The binder covers a largely helical surface of glutaredoxin-3 from Enterobacterales, taking in one face of a helix, the loop that follows it and a neighbouring hydrophobic patch. It is an antibody Fv, numbered sequentially along each chain. All structures and binding outcomes here are computational estimates, and none has been measured.

Target: MANIEIYTKATCPFCHRAKALLNSKGAAFSEIAIDGDNVKREAMIARSGRTTVPQIFIDGPTYWRL

Starting design: VH: QVQLVQSGAEVKKPGSSVKVSCKASGYTFTNSAINWVRQAPGQGLEYLGIIVALSGITNYNEKFKGRVTITADKSTSTAYMELSSLRSEDTAVYYCARLYYDDDYDDGPFDVWGQGTMVTVSS VL: DVVMTQSPLSLPVTLGQPASISCRSSQSLVDFNGDNLLYWFQQRPGQSPRRLIYQASNRSSGVPDRFSGSGSGTDFTLKISRVEAEDVGVYYCMQDLQMPVTFGQGTKLEIK

A model of the two together, with the target as the first chain:
Amino acid sequence: MANIEIYTKATCPFCHRAKALLNSKGAAFSEIAIDGDNVKREAMIARSGRTTVPQIFIDGPTYWRL
Amino acid sequence: QVQLVQSGAEVKKPGSSVKVSCKASGYTFTNSAINWVRQAPGQGLEYLGIIVALSGITNYNEKFKGRVTITADKSTSTAYMELSSLRSEDTAVYYCARLYYDDDYDDGPFDVWGQGTMVTVSS
Amino acid sequence: DVVMTQSPLSLPVTLGQPASISCRSSQSLVDFNGDNLLYWFQQRPGQSPRRLIYQASNRSSGVPDRFSGSGSGTDFTLKISRVEAEDVGVYYCMQDLQMPVTFGQGTKLEIK
Repeated sequence: MANIEIYTKATCPFCHRAKALLNSKGAAFSEIAIDGDNVKREAMIARSGRTTVPQIFIDGPTYWRL
Repeated sequence: QVQLVQSGAEVKKPGSSVKVSCKASGYTFTNSAINWVRQAPGQGLEYLGIIVALSGITNYNEKFKGRVTITADKSTSTAYMELSSLRSEDTAVYYCARLYYDDDYDDGPFDVWGQGTMVTVSS
Repeated sequence: DVVMTQSPLSLPVTLGQPASISCRSSQSLVDFNGDNLLYWFQQRPGQSPRRLIYQASNRSSGVPDRFSGSGSGTDFTLKISRVEAEDVGVYYCMQDLQMPVTFGQGTKLEIK
């Protein structure tokens, strides 16, 4: 039902915490790793207006936080 | 000397369009996104949208979706904002502002602003 | 949209005295990293806005240390320790946690 997407980097401790939180709530999510991928990074920047990970979207662009 | 220099003031009739330019200098344009905001006379700030300079990916404030188009020309380090179907309520100063990104810095958007472009819509 | 509410909207201050401006958000501005995504801008008469504070409490480059930001969650404050003549203008808070970016209504600071 709800579509959850999370943008991450491999060396991001808060990204690991965010995924752990989603797993603890039984929430399914899609991970978008931006490591070495400028296209994914730039999509994250446009969607969020921010440059940092994690960025979390629930049901599209209107939900940014956890 | 990082700066954003905008095009000059415009007077427009209702129903027409305006295209404002924002030329970047003093930094690598493609390491940035450009936000656009406006300010009606004597009023506060209102967000229009963003473009990521390298990819051209945009995100618009839903209030303006369908009337606003933001583009970028990497070869001239220039972003553009076009607002169509102008009304008197669109009379405002339009600003561009930078979101610069660096591996070691995340101090957020709007660190550098253009000087503003007055757009007056009158019959 | 996240609503940003400033108080006071008009702030007359005696030169050399402190000033304090409040900003409240309709929801928490804390991101998952624990950062408060709240910013302060100064707009002097006839000029474009200038960023003073990023992420609630960090001064932007070139901003005098008489400006300071504090607060977390939904309640934030900008303080000017000693108001100078050049501080006249309108001050805005802003959030970028949730698109669209939203601003407070502004606080007009005047010397009385």

Binder residues are marked heavy or light, and unmarked residues belong to the target. At the start, CDR-H2 lies along the helix bearing Glu42, Ile45 and Ala46, while CDR-H3 reaches Arg41 and Thr51. The light chain meets Arg50 in the loop and the patch around Phe14 and Leu21.

## Step 1: Heavy 52

With heavy V52A installed, the binder is predicted to be far superior. Valine at this CDR-H2 position touches Glu42, Ile45 and Ala46; alanine touches only Glu42. However, heavy Leu54 and Ser55 gain backbone hydrogen bonds to Glu42, and heavy Leu54 reaches Asn38. The smaller side chain probably lets the loop settle against the helix. This becomes the working design.

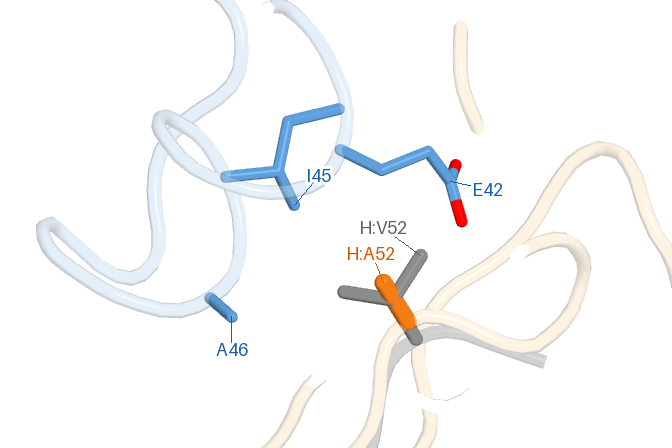
Heavy V52A, with the old side chain in gray, the new in orange, and target Glu42, Ile45 and Ala46 in blue. The close-ups each come from a single predicted structure, whose polar contacts are dashed; a bond that most other predictions lack is treated as absent in the text.

## Step 2: Heavy 55 and 104, light 32 and 39

The variant with heavy S55G and D104E and light F32Y and Y39L is expected to bind worse. Heavy Gly55 lacks the hydroxyl that bonds to Glu42, and light Tyr32 leaves Arg17, Ala18 and Leu21 for Leu66, keeping Pro54. Either loss could matter. The other two positions have little contact before or after.

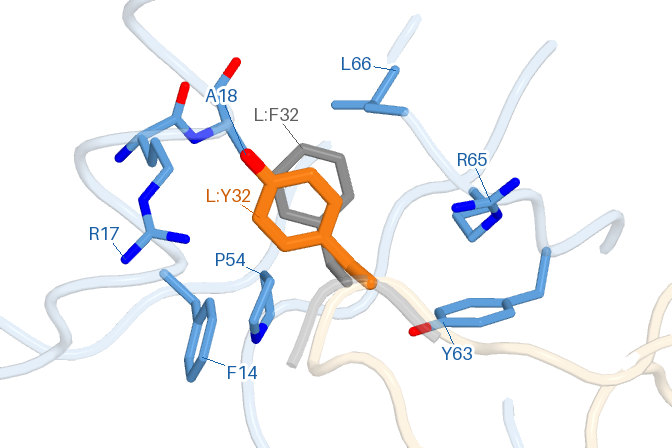
Light F32Y beside target Phe14, Arg17, Ala18, Pro54 and Leu66.

## Step 3: Heavy 59, light 99

Heavy N59V and light M99H are tried, and modelled binding drops sharply. Heavy Asn59 hydrogen-bonds to the backbone of Ala46 and Arg47, which a valine side chain cannot do, and light Met99 rests on Ser48 and Gly49. The variant cannot be placed reliably, so its contacts are unknown.

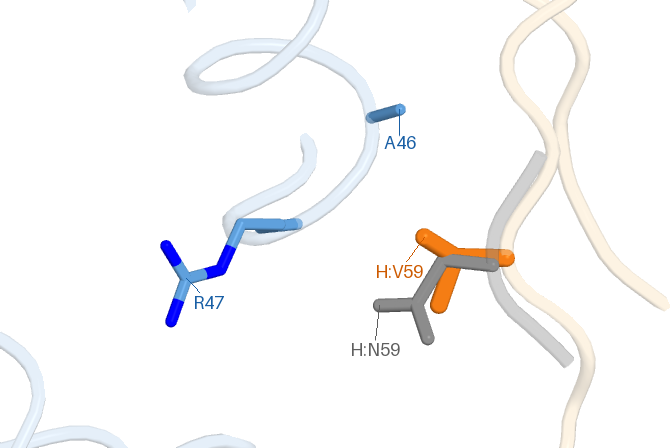
Heavy N59V beside target Ala46 and Arg47.

## Step 4: Light 31 and 37

Against this target, the light D31L and L37D variant is a far worse predicted binder than the working design. These CDR-L1 positions trade roles at Arg50: the salt bridge moves to light Asp37 and the packing to light Leu31. Both kinds of contact survive, so their placement may be what counts.

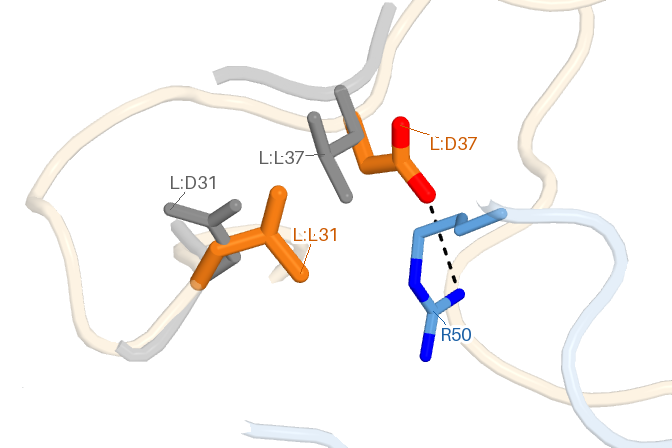
Light D31L and L37D around target Arg50.

## Step 5: Heavy 59 and 101, light 32 and 33

With heavy N59F and Y101H and light F32Y and N33F in place, the binder is computed to be far inferior. The phenylalanines remove amides that bond to the target backbone at Ala46, Arg47 and Val53. Histidine shortens heavy Tyr101, which spans Arg41, Glu42, Ile45 and Thr51. No dependable complex emerges to show which loss matters.

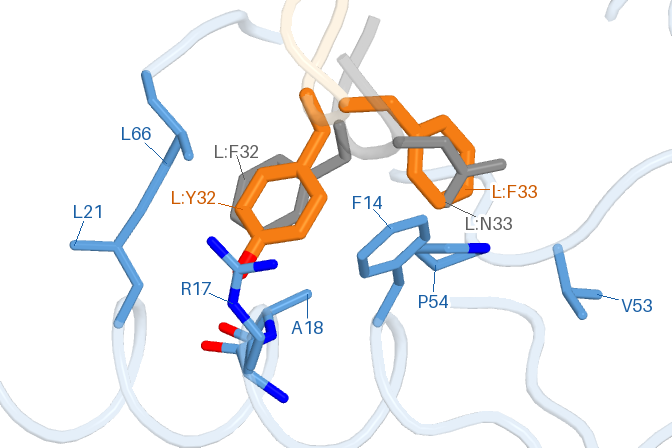
Light F32Y and N33F near target Phe14, Arg17, Leu21, Val53 and Pro54.

## Step 6: Heavy 55 and 101, light 37 and 39

The variant carrying heavy S55D and Y101A and light L37I and Y39T binds far worse in prediction. Its position on the target is uncertain. Alanine strips away the ring of heavy Tyr101, and aspartate brings negative charge to a position that hydrogen-bonds with Glu42. Both are plausible costs, though neither is isolated.

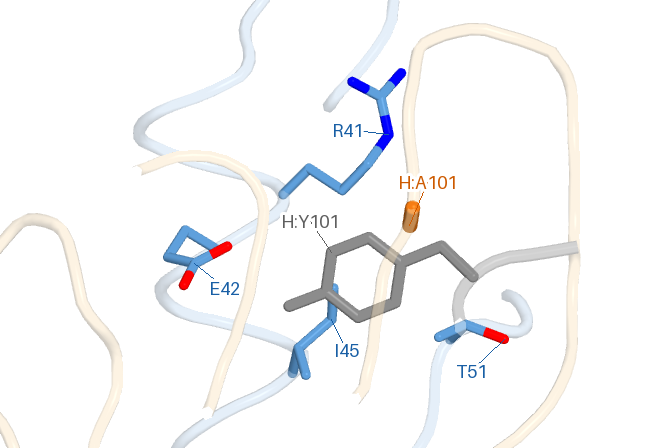
Heavy Y101A beside target Arg41, Glu42, Ile45 and Thr51.

## Step 7: Heavy 50, light 32

Heavy I50M and light F32I go in, and computed binding falls steeply. Heavy Ile50 sits against Ala46, while light Phe32 covers Arg17, Ala18, Leu21 and Pro54. Isoleucine may be too small to replace that ring, but there is no trustworthy pose to confirm it.

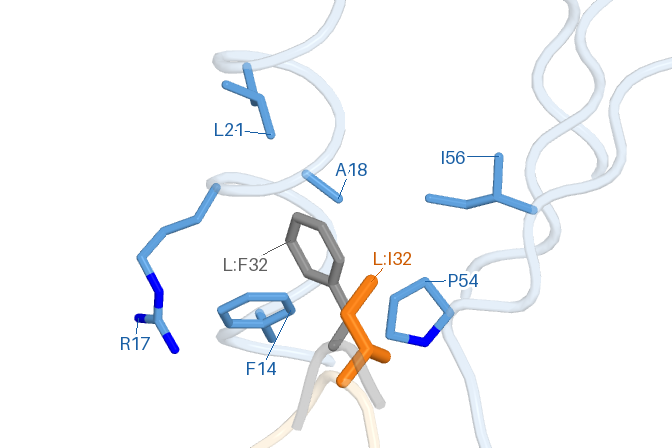
Light F32I among target Phe14, Arg17, Ala18, Leu21 and Pro54.

## Step 8: Heavy 52 and 106, light 37 and 96

Heavy A52L and D106P with light L37Q and D96G give a far worse predicted binder than the working design. Heavy Pro106 moves from Thr51 to Thr52, and both light positions still meet Arg50. Heavy Leu52 reaches Ile45 and Ala46, but the binder shifts, and heavy Ile50, Leu54 and Ser55 lose packing against the helix. Added bulk may be wedging CDR-H2 away.

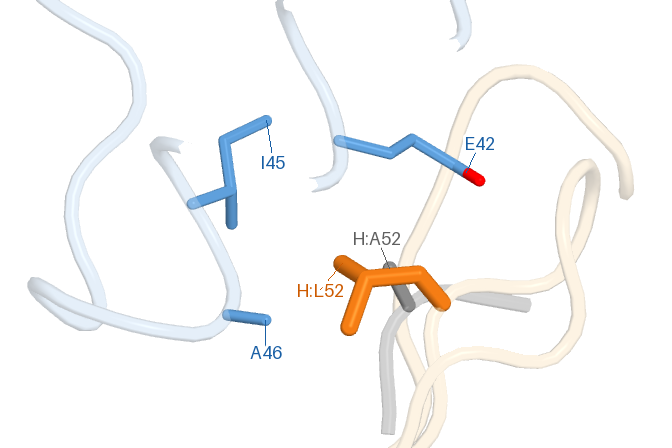
Heavy A52L against target Glu42, Ile45 and Ala46.

## Step 9: Heavy 54 and 106

With heavy L54H and D106P installed, the binder is expected to be superior. Heavy His54 keeps only its backbone bond to Glu42, and heavy Pro106 exchanges a hydrogen bond to Thr51 for packing on Thr52. New backbone bonds join heavy Ala53 to Glu42 and light Leu97 to Arg50. Heavy Asp103 gains a salt bridge with Lys9, while light Asp31 loses its own with Arg50. Neither swap can be credited alone, and both enter the working design.

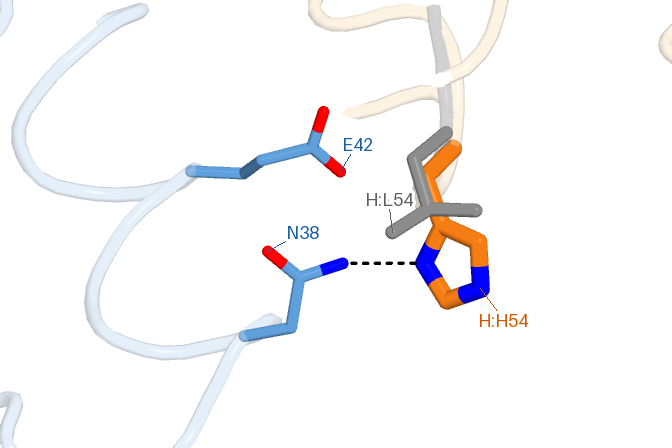
Heavy L54H beside target Asn38 and Glu42.

## Step 10: Heavy 53 and 101

The heavy A53H and Y101Q variant is predicted to bind far worse. Heavy His53 loses the backbone bond to Glu42. Heavy Gln101 retains Thr51 but gives up Arg41, Glu42 and Ile45, suggesting that a flexible amide cannot stand in for the broad tyrosine ring.

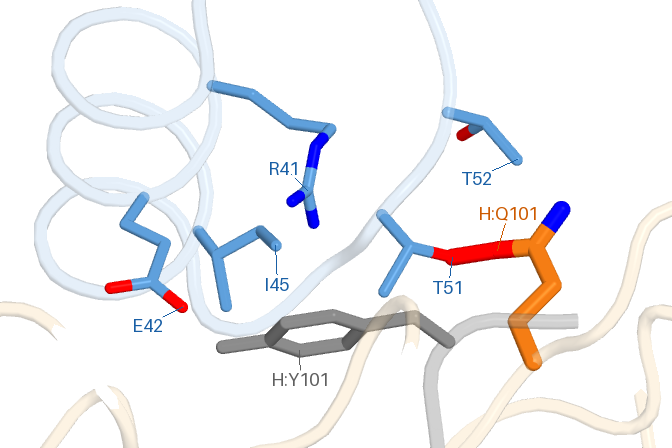
Heavy Y101Q near target Arg41, Glu42, Ile45 and Thr51.

## Step 11: Heavy 54, light 33, 60 and 97

Heavy H54L is tried with light N33V, S60D and L97I, and modelled binding rises. Heavy Leu54 regains Asn38, though heavy Ala53 loses its bond to Glu42. Light Val33 gives up the hydrogen bond to Val53 but stays on Phe14, where light Phe32 joins it, leaving Pro54. Light Ile97 keeps the backbone bond to Arg50, and light Asp60 makes no lasting contact. Better nonpolar cover of Phe14 may contribute. All four swaps carry forward.

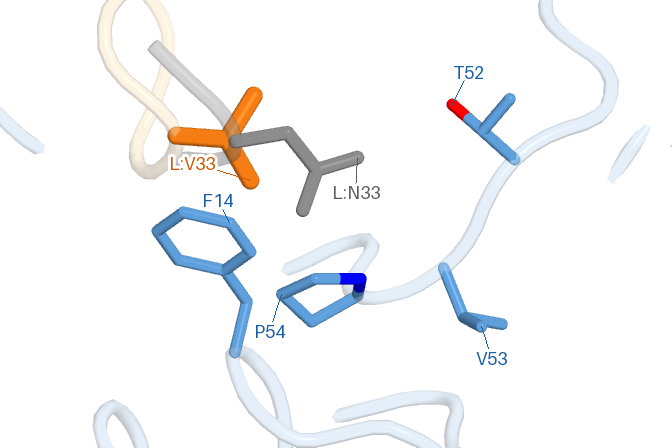
Light N33V beside target Phe14, Val53 and Pro54.

## Step 12: Heavy 99 and 109, light 33 and 96

For this target, heavy L99G and P109A with light V33N and D96G make a far worse computed binder. Light Asn33 recovers its bond to Val53, but heavy Gly99 loses Arg50 and Thr51, and light Gly96 holds Arg50 by backbone alone. Heavy Pro106 leaves Thr52, and a salt bridge from heavy Asp103 to Arg41 disappears. The glycines probably both remove packing and loosen their loops.

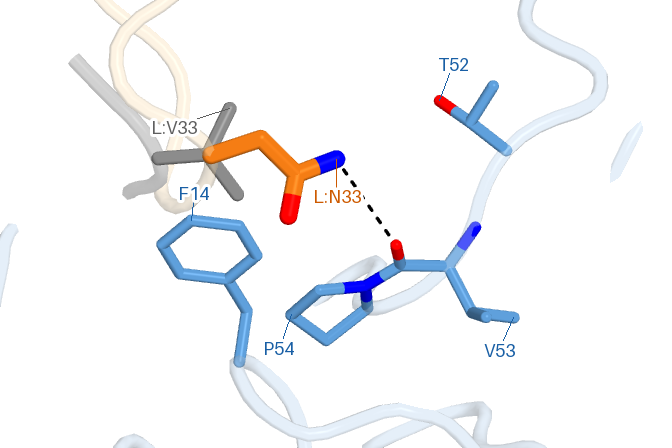
Light V33N beside target Phe14, Val53 and Pro54.

## Step 13: Heavy 33 and 56

With heavy A33R and G56I in place, the binder is predicted to be far inferior. Heavy Ala33 only grazes Ile45, and heavy Gly56 has no consistent contact. The larger residues might crowd the helix or strain CDR-H2, but no reliable complex is available to explain the result.

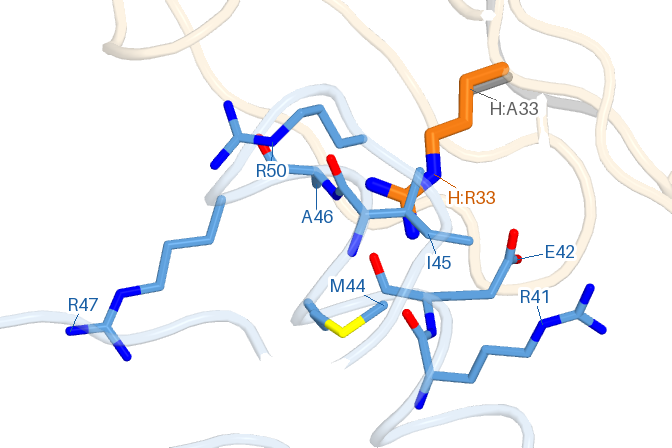
Heavy A33R, laid onto the earlier design's pose, near target Arg41, Glu42, Ile45 and Ala46.

## Step 14: Heavy 53 and 54

The heavy A53S and L54I variant is expected to bind about equally well. Heavy Ser53 gains a backbone bond to Glu42, and heavy Ile54 keeps leucine's contacts while adding packing on Glu42. These extra contacts bring no evident benefit, and the working design is unchanged.

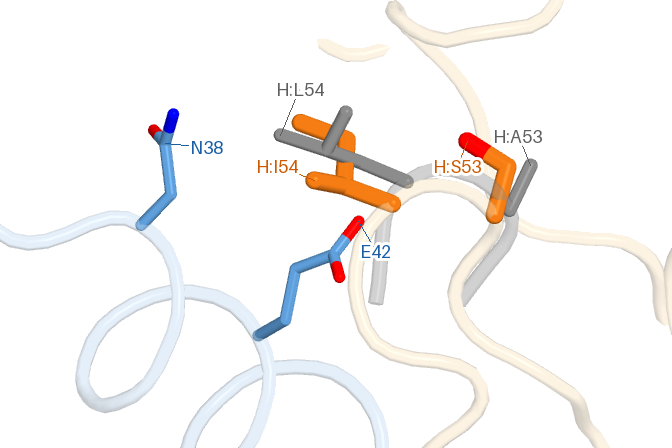
Heavy A53S and L54I beside target Asn38 and Glu42.

## Step 15: Heavy 31, 99, 101 and 106

Heavy N31D, L99A, Y101F and P106A are tried, and predicted binding drops sharply. The CDR-H3 swaps trim side chains that lie on Arg50, Thr51 and Thr52 and remove the hydroxyl that bonds to Glu42. These losses may add up, although the variant's placement is too uncertain to tell.

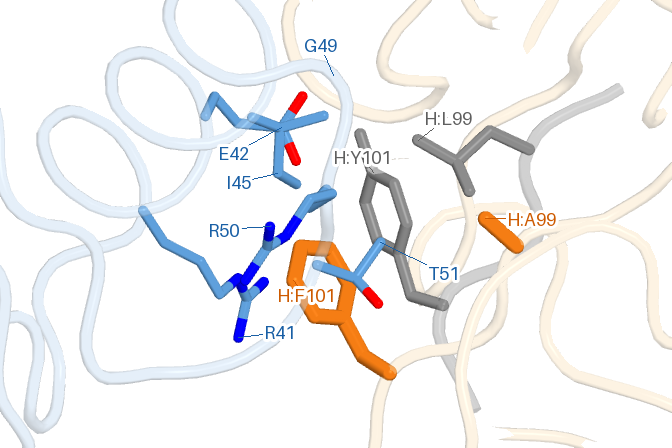
Heavy Y101F and L99A near target Arg41, Glu42, Ile45, Arg50 and Thr51.

## Step 16: Heavy 32

The heavy S32D variant is a worse modelled binder than the working design. Both side chains at this CDR-H1 position merely brush Glu42. Yet heavy Tyr101 loses its hold on Glu42, and heavy Asp103 its salt bridge with Arg41, while heavy Leu99 gains Gly49. Repulsion between the new carboxylate and Glu42 may unsettle the neighbourhood.

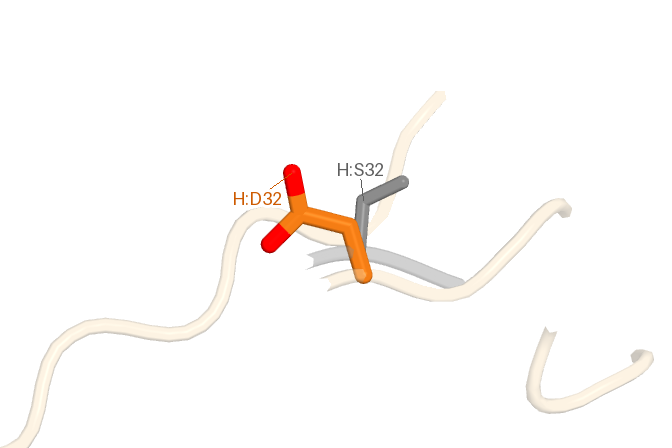
Heavy S32D, with no target residue close enough to be drawn.

## Step 17: Heavy 52, light 33

With heavy A52K and light V33Y installed, the binder is computed to be far inferior. Both swaps enlarge compact side chains, one against Glu42 and the other against Phe14. Crowding may outweigh any attraction between lysine and glutamate, but the variant has no dependable pose.

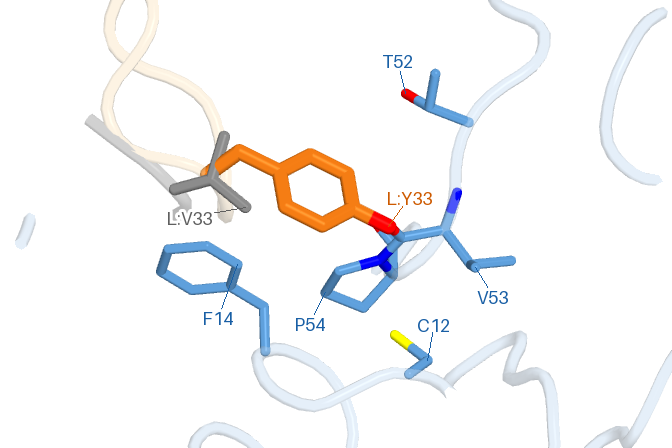
Light V33Y, laid onto the earlier design's pose, near target Cys12, Phe14 and Val53.

## The resulting design

The best design overall comes from step 11 and is predicted to bind far better than the start. It carries heavy V52A and D106P and light N33V, S60D and L97I, and its interface is modelled with confidence.

Final design: VH: QVQLVQSGAEVKKPGSSVKVSCKASGYTFTNSAINWVRQAPGQGLEYLGIIAALSGITNYNEKFKGRVTITADKSTSTAYMELSSLRSEDTAVYYCARLYYDDDYPDGPFDVWGQGTMVTVSS VL: DVVMTQSPLSLPVTLGQPASISCRSSQSLVDFVGDNLLYWFQQRPGQSPRRLIYQASNRDSGVPDRFSGSGSGTDFTLKISRVEAEDVGVYYCMQDIQMPVTFGQGTKLEIK

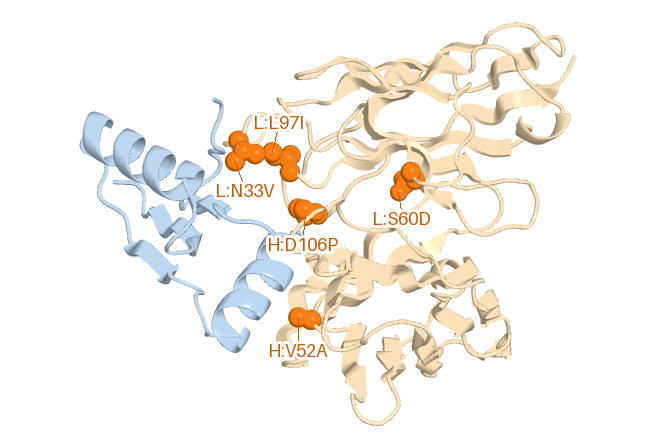
The whole final complex, with the target in pale blue, the binder in pale orange and side chains that differ from the start as orange spheres.

On the helix, the predictions favor close approach to Glu42. They call for a small alanine at heavy 52, backbone hydrogen bonds from heavy 54 and 55, and hydroxyls from heavy Ser55 and Tyr101, whose ring also covers Arg41, Ile45 and Thr51. Heavy Ile50 and Asn59 supply packing and a hydrogen bond at Ala46, while heavy 53 and 54 tolerate modest change.

Along the target's loop, the favored design packs heavy Leu99 and Pro106 and light Leu37, Asp96 and Met99 against the stretch from Ser48 to Thr52, without needing a salt bridge to Arg50. At the Phe14 patch, it pairs aromatic light Phe32 with compact light Val33.

The predictions disfavor bulk at heavy 52 and negative charge at heavy 32, both seen in single swaps. Less directly, combined swaps argue against replacing heavy Asn59, heavy Tyr101 or light Phe32, shrinking heavy Leu99, or putting large side chains at heavy 33 or light 33.